Designing a minibinder for a Paenibacillus thioredoxin domain-containing protein

The target is a thioredoxin domain-containing protein from Paenibacillus, possibly just one domain of it.

Target sequence: MQSPVKKELPDFLKPQNHWMIGDYLPNITIDPQSSLKLYDLIDRYLIVAVVSTTCAPCLEAMEIVNEFIESFPGYRLVILIETDDETFERAKEAFHESALLYHVPDRVLVEELKIFGYPWSYGINIEGQIIAHATCGVRRMFMNVVEPFHRFHREIR

The starting design is a 72-residue minibinder: NVSYEEREKLSELVSKFLKKKLGEDIEVAALFYPGNPNILGFYLDPLDERITILESKFDELKKYIKEYLKEN

This is the structural model for those sequences.
Amino acid sequence: MQSPVKKELPDFLKPQNHWMIGDYLPNITIDPQSSLKLYDLIDRYLIVAVVSTTCAPCLEAMEIVNEFIESFPGYRLVILIETDDETFERAKEAFHESALLYHVPDRVLVEELKIFGYPWSYGINIEGQIIAHATCGVRRMFMNVVEPFHRFHREIR
Amino acid sequence: NVSYEEREKLSELVSKFLKKKLGEDIEVAALFYPGNPNILGFYLDPLDERITILESKFDELKKYIKEYLKEN
Repeated sequence: MQSPVKKELPDFLKPQNHWMIGDYLPNITIDPQSSLKLYDLIDRYLIVAVVSTTCAPCLEAMEIVNEFIESFPGYRLVILIETDDETFERAKEAFHESALLYHVPDRVLVEELKIFGYPWSYGINIEGQIIAHATCGVRRMFMNVVEPFHRFHREIR
Repeated sequence: NVSYEEREKLSELVSKFLKKKLGEDIEVAALFYPGNPNILGFYLDPLDERITILESKFDELKKYIKEYLKEN
């Protein structure tokens, strides 16, 4: 099916296929040392933020996600970060102490998770099925990824 | 090989163009590929579309946008 945007734009601006709402996010290994897989972190749902320390818009994304974690500590969220070992240690210190943060190589994120580009985020249900996605580099767009999961927290209040 | 600064300037130009072409209510966010610097991506909300451009087409894109903005 041809994207509506393709009709409006010149051919050198290429629409890209990506995981869509309803697709299953691949259950990648996120910590080989412990054999931890992405789905192991699901508790009714999981918000997955994917960032890189070498990507300018990812600095804003990390701030947005970190502020969210601090303001809403009960939400189930993991951060997958492409970086080097030294920078990863600094990133761990910069994030809120409750953050779930894993160093995942670009190869794994690109080749196995098939991320389109950085920064990105997904909201997945208990089956690993995508129910929301957007960049986490824009606060409004990231909050739209979170929004479907407010129902799991509003009823407690 | 195109610098991060040049990529950011192009991203701003593309955002301006897309808003004018597709609607001012469109929000455009740049996506970057540290492992493949020859690609620049854009996410378009609320259209839920992702588009890319190759470095080899940056000059062509700049020319296209300049002509479009001049006429519109």

Every structure here is predicted, and every verdict on binding is computed from those structures rather than measured.

The binder's third strand pairs with the backbone of target K14 and Q16, while its two helices meet the target stretch from E8 to L13. Its first two strands and the loop between them cover target F116 to W120, and binder E27 and D45 form salt bridges with target R140.

Each candidate carries mutations in the binder and is compared with the reference, the best design so far. Only mutations in a candidate that becomes the reference are carried forward.

What does Y64->F do in the second helix? Prediction: the modelled interface deteriorates. Both rings rest on target P10 and F12, so only the hydroxyl is removed, though binder L18 also loses target L9 and binder R50 gains a hydrogen bond. The contacts offer no clear explanation, and the starting design remains the reference.

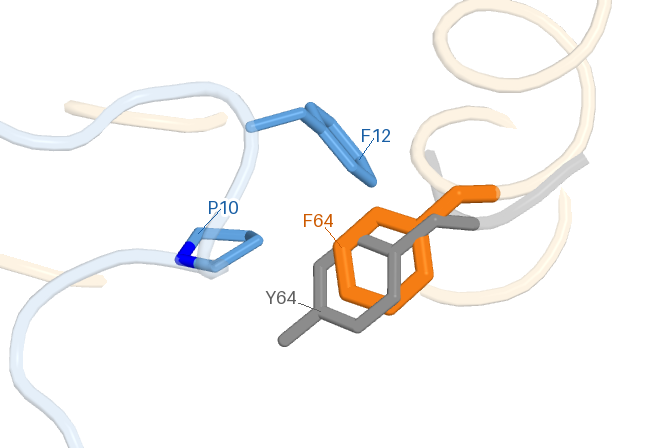
Y64->F beside target P10 and F12, with the old side chain gray, the new one orange and target residues blue. Each close-up shows one of several predicted models, with close polar atoms joined by dashes; the text goes by what most predictions agree on, which may be fewer bonds.

How do F17->L in the first helix and E27->F in the first strand fare together? Prediction: affinity falls sharply, and the candidate has no reliable bound position. In the reference, F17 lies against target L9, while E27 pairs with target R140 and touches M141. Phenylalanine cannot make that salt bridge, and leucine offers less surface than the ring it replaces, so either change could be responsible.

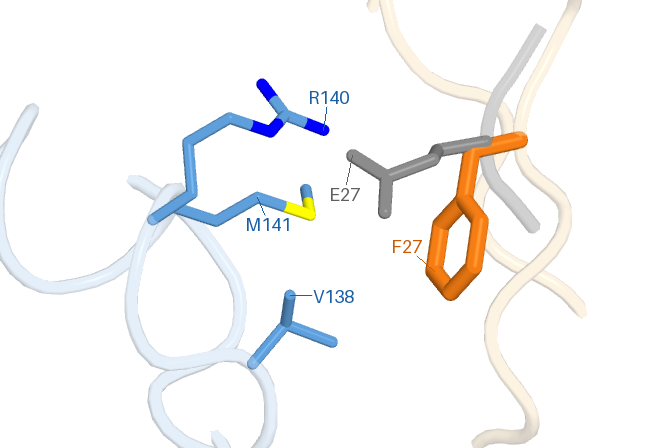
E27->F with target V138, R140 and M141.

What follows from L61->A in the second helix? Prediction: affinity rises, and this candidate becomes the reference. Leucine touches target F12 and L13, whereas alanine reaches only F12. However, binder F17 gains target P10 and L13, and binder L22 gains target L9. The smaller side chain may let this greasy target loop settle more closely between the helices.

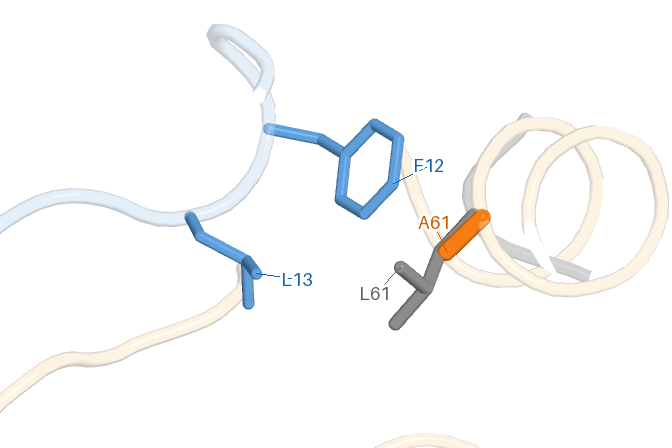
L61->A with target F12 and L13.

What happens with Y33->V in the loop, plus D48->L and T52->F in the third strand? Prediction: the modelled interface deteriorates greatly. Valine only grazes target F116 and G117, losing the tyrosine's hydrogen bond to the F116 backbone. Leucine gives up the aspartate's bond to target H133. Phenylalanine lies against target Q16 and F116 but loses the threonine's bonds to K14 and Q16. New packing apparently fails to repay these polar losses, though no single mutation can be blamed.

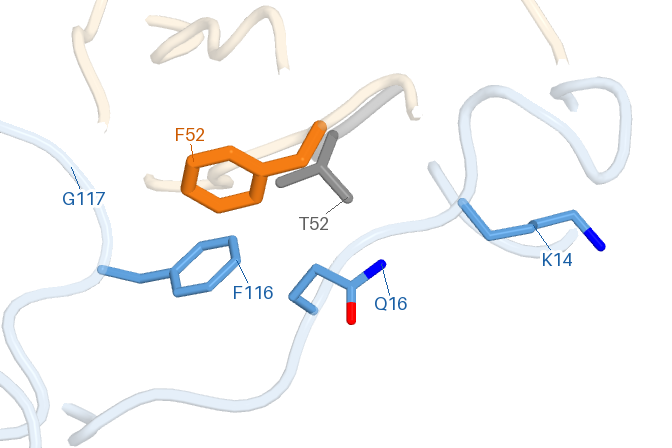
T52->F with target K14, Q16, F116 and G117.

What is the effect of K21->R in the first helix, with L31->V and Y43->M in the first two strands? Prediction: there is a large fall in affinity. Arginine hydrogen-bonds to the backbone of target E8, where lysine simply rests against that residue. Valine keeps the leucine's partners, target F116, G117 and W120. Methionine keeps target W120 and M141 but loses A134. Thinner packing around W120 is one possible cause, which this combination cannot confirm.

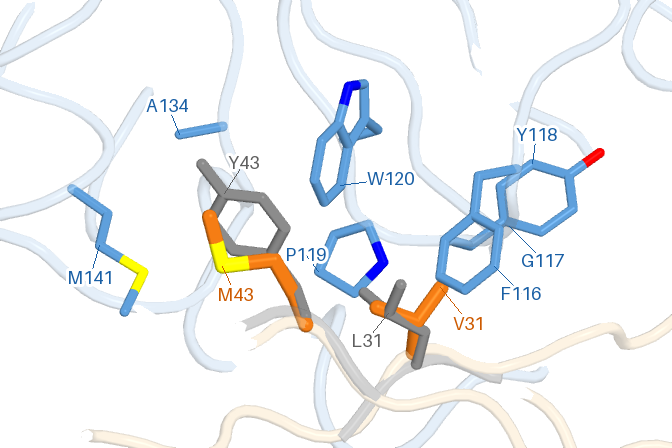
L31->V and Y43->M with target F116 to W120, A134 and M141.

Does L22->M in the first helix make a difference? Prediction: affinity is essentially unchanged, so the reference stays. The side chain trades contact with target L9 for contact with V5. Swapping one nonpolar partner for another seems to be an even exchange.

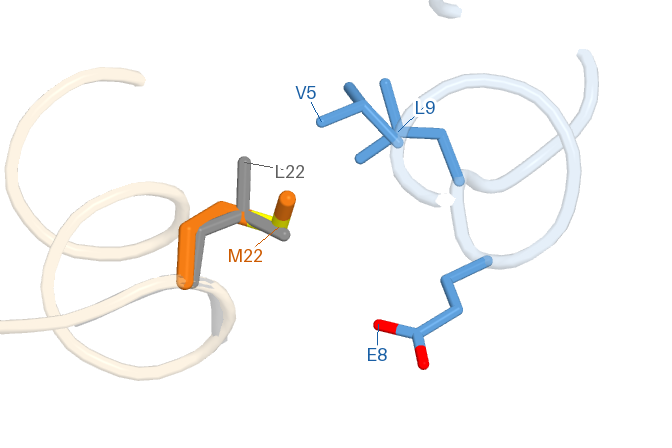
L22->M with target V5, E8 and L9.

How does the third strand respond to D48->P and I53->Q? Prediction: the modelled interface deteriorates severely, leaving no dependable placement on the target. In the reference, D48 hydrogen-bonds to target H133, and I53 brushes target F12 and L13. Proline removes that bonding group and constrains the backbone, while glutamine brings a polar amide to a greasy patch. Either could unsettle the strand.

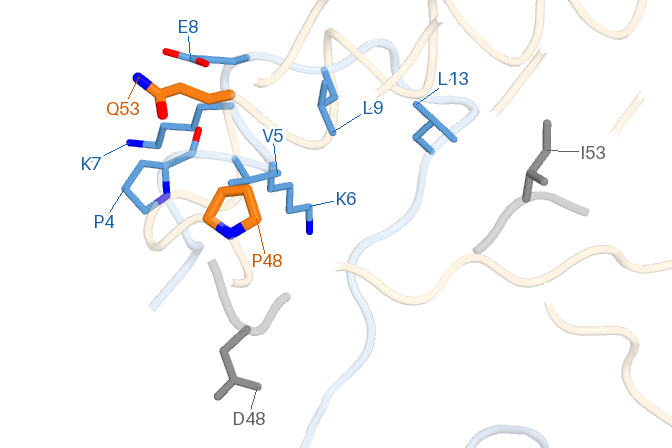
The D48->P, I53->Q candidate laid onto the earlier design's pose, with target P4 to L9 and L13.

What comes of A30->R in the first strand and I51->V in the third? Prediction: the modelled interface improves, and both mutations enter the reference. Like alanine, arginine makes only glancing contact with target P57 and Y118, now also brushing P119. Valine holds target L13 and K14 but lets go of P15. It preserves the branched shape that suits a strand, but the contacts do not explain the gain or show which mutation supplies it.

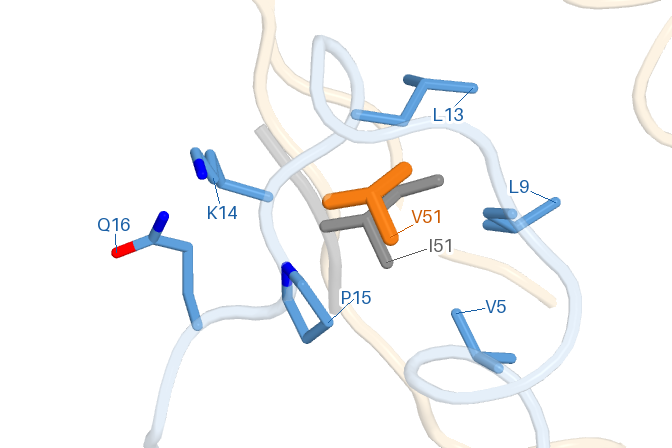
I51->V with target V5, L9 and L13 to Q16.

What about F17->R in the first helix, G35->N in the loop and E49->Y in the third strand? Prediction: affinity falls. Arginine abandons the phenylalanine's contacts with target P10 and L13. Asparagine gains a hydrogen bond to target D106, which glycine hardly reaches. Tyrosine moves to target L9, giving up the glutamate's bond to S3 and contact with V5. Binder L18, K21 and L22 also lose contacts with target E8 or L9, suggesting that a loosened first helix outweighs the new bond.

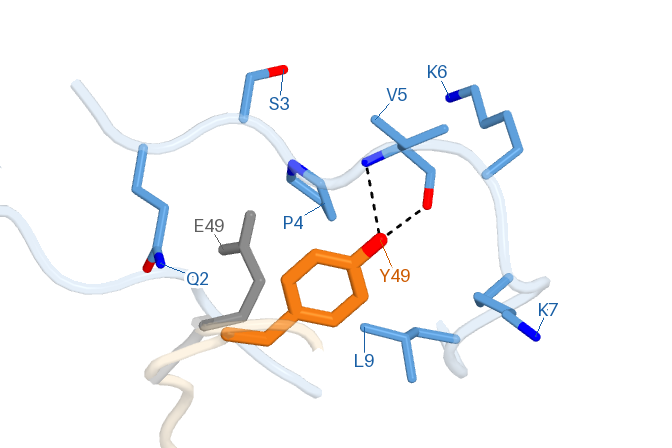
E49->Y with target Q2 to K7 and L9.

Where does P34->Y in the loop lead? Prediction: the modelled interface holds roughly level, and proline stays. Tyrosine keeps the contact with target Y118, reaches D106 and hydrogen-bonds to E82. These additions bring no clear benefit, perhaps because they are offset by losing proline's rigidity.

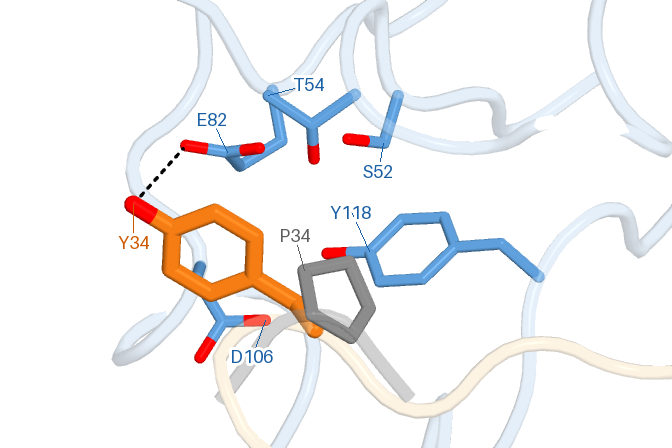
P34->Y with target S52, T54, E82, D106 and Y118.

How do N1->M at the terminus, Y4->E in the first helix and R50->I in the third strand work out? Prediction: affinity rises, making this the new reference. Position 1 has no lasting target contact either way, and E4 only skims target A56, where tyrosine has no steady partner. Isoleucine keeps the backbone pairing with target Q16 and lies against Q16 and H18, giving up the arginine's reach to F116 and W120. Binder D48 gains a hydrogen bond to target H18. A strand-favoring residue at 50 may help, but its effect is not isolated.

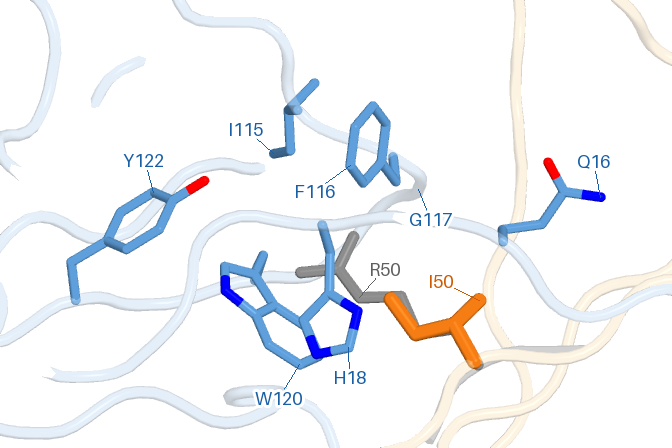
R50->I with target Q16, H18, F116, G117 and W120.

What results from K21->N in the first helix and L31->Y in the first strand? Prediction: the modelled interface deteriorates. The shorter asparagine scarcely reaches target E8, against which lysine rests. Tyrosine keeps target G117 and W120, adding F116 and a hydrogen bond to the G117 backbone, but binder E49 loses its bond to target S3. The weaker hold near the start of the target chain may cost more than the ring adds.

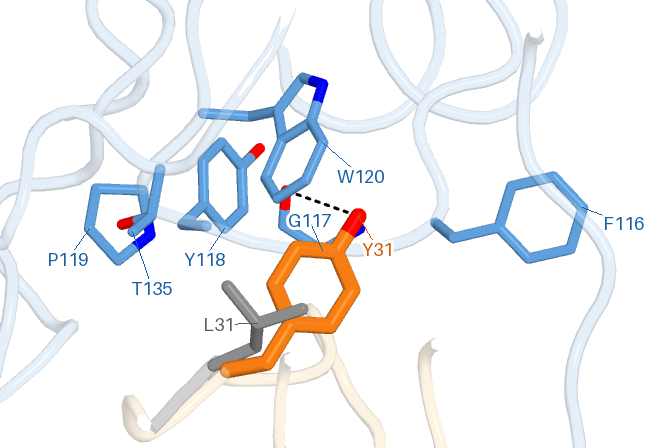
L31->Y with target F116 to W120 and T135.

Does F32->Y in the loop change the picture? Prediction: affinity stays about the same, and the reference keeps phenylalanine. Both rings cover target C55 and P57, and the backbone bond to Y118 persists. Tyrosine also touches target T54, so there seems to be room for a hydroxyl but little reward for it.

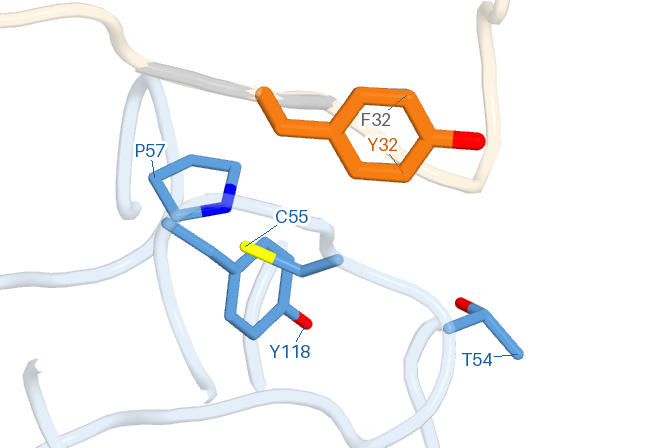
F32->Y with target T54, C55, P57 and Y118.

What does I53->R do in the third strand? Prediction: affinity falls steeply. Isoleucine sits against target F12 and L13, whereas arginine keeps only F12. Despite gains elsewhere, binder E60 loses target F12, binder L31 loses target W120, and binder D48 loses its backbone bond to target H18. A long, charged side chain probably fits this nonpolar patch poorly and shifts the neighboring contacts.

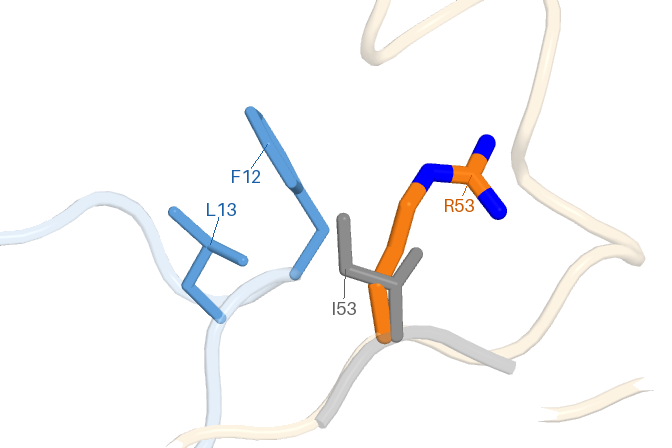
I53->R with target F12 and L13.

How does L31->Y in the first strand fare alongside A61->V in the second helix? Prediction: a large deterioration appears in the modelled interface. This time tyrosine touches target F116 and G117 but loses W120. Valine, like alanine, touches target F12, yet binder I53 and K57 lose that residue and binder V51 loses target K14. Crowding at 61 would fit the earlier gain from shrinking leucine, although tyrosine may share the blame.

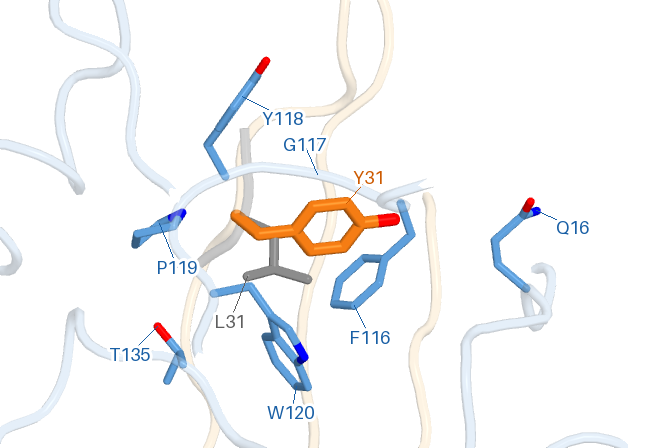
L31->Y with target Q16, F116 to W120 and T135.

What happens with K21->M in the first helix, I53->M in the third strand and E60->N in the second helix? Prediction: affinity falls by a wide margin. M21 still touches target E8, though without lysine's positive charge, and M53 still touches target F12 and L13. Asparagine loses the glutamate's contact with F12. Binder L18 and L22 lose target L9, and binder D48 loses its backbone bond to target H18. Keeping the same partners may not preserve the fit, but the three effects cannot be separated.

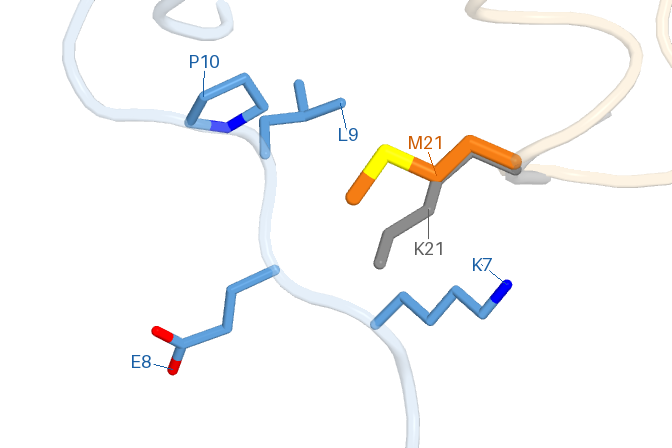
K21->M with target K7 to P10, the old binder laid onto the new pose.

The best design overall carries N1->M, Y4->E, A30->R, R50->I, I51->V and L61->A. Its modelled interface is confidently placed, and its predicted affinity is far higher than that of the starting design.

Final sequence: MVSEEEREKLSELVSKFLKKKLGEDIEVARLFYPGNPNILGFYLDPLDEIVTILESKFDEAKKYIKEYLKEN

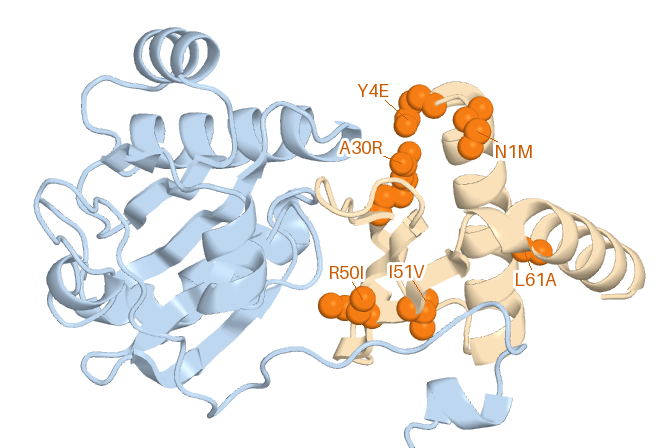
The whole final complex, with the target pale blue, the binder pale orange and side chains that differ from the start as orange spheres.

The predictions favor a close, largely nonpolar fit around target L9, P10, F12 and L13, supplied by binder F17, L18, L22, I53, A61 and Y64. Single mutations give the firmest guidance: alanine over leucine at 61, isoleucine over arginine at 53, and tyrosine over phenylalanine at 64. Along target K14 to H18, they favor a paired strand with branched residues at binder 50 to 52, flanked by D48 bonding to target H18 and H133.

On evidence from combined mutations, the predictions also favor keeping binder L31 and Y43 against target W120, Y33 beside target F116, K21 beside target E8, and acidic E27 paired with target R140, which the untested D45 also meets. An aromatic ring at binder 32 covers target C55 and P57, and the alternatives tried at 22, 32 and 34 are tolerated without gain. The changes to avoid are bulk at 61, positive charge facing the target's greasy loop, and swaps that break the third strand's hydrogen bonds.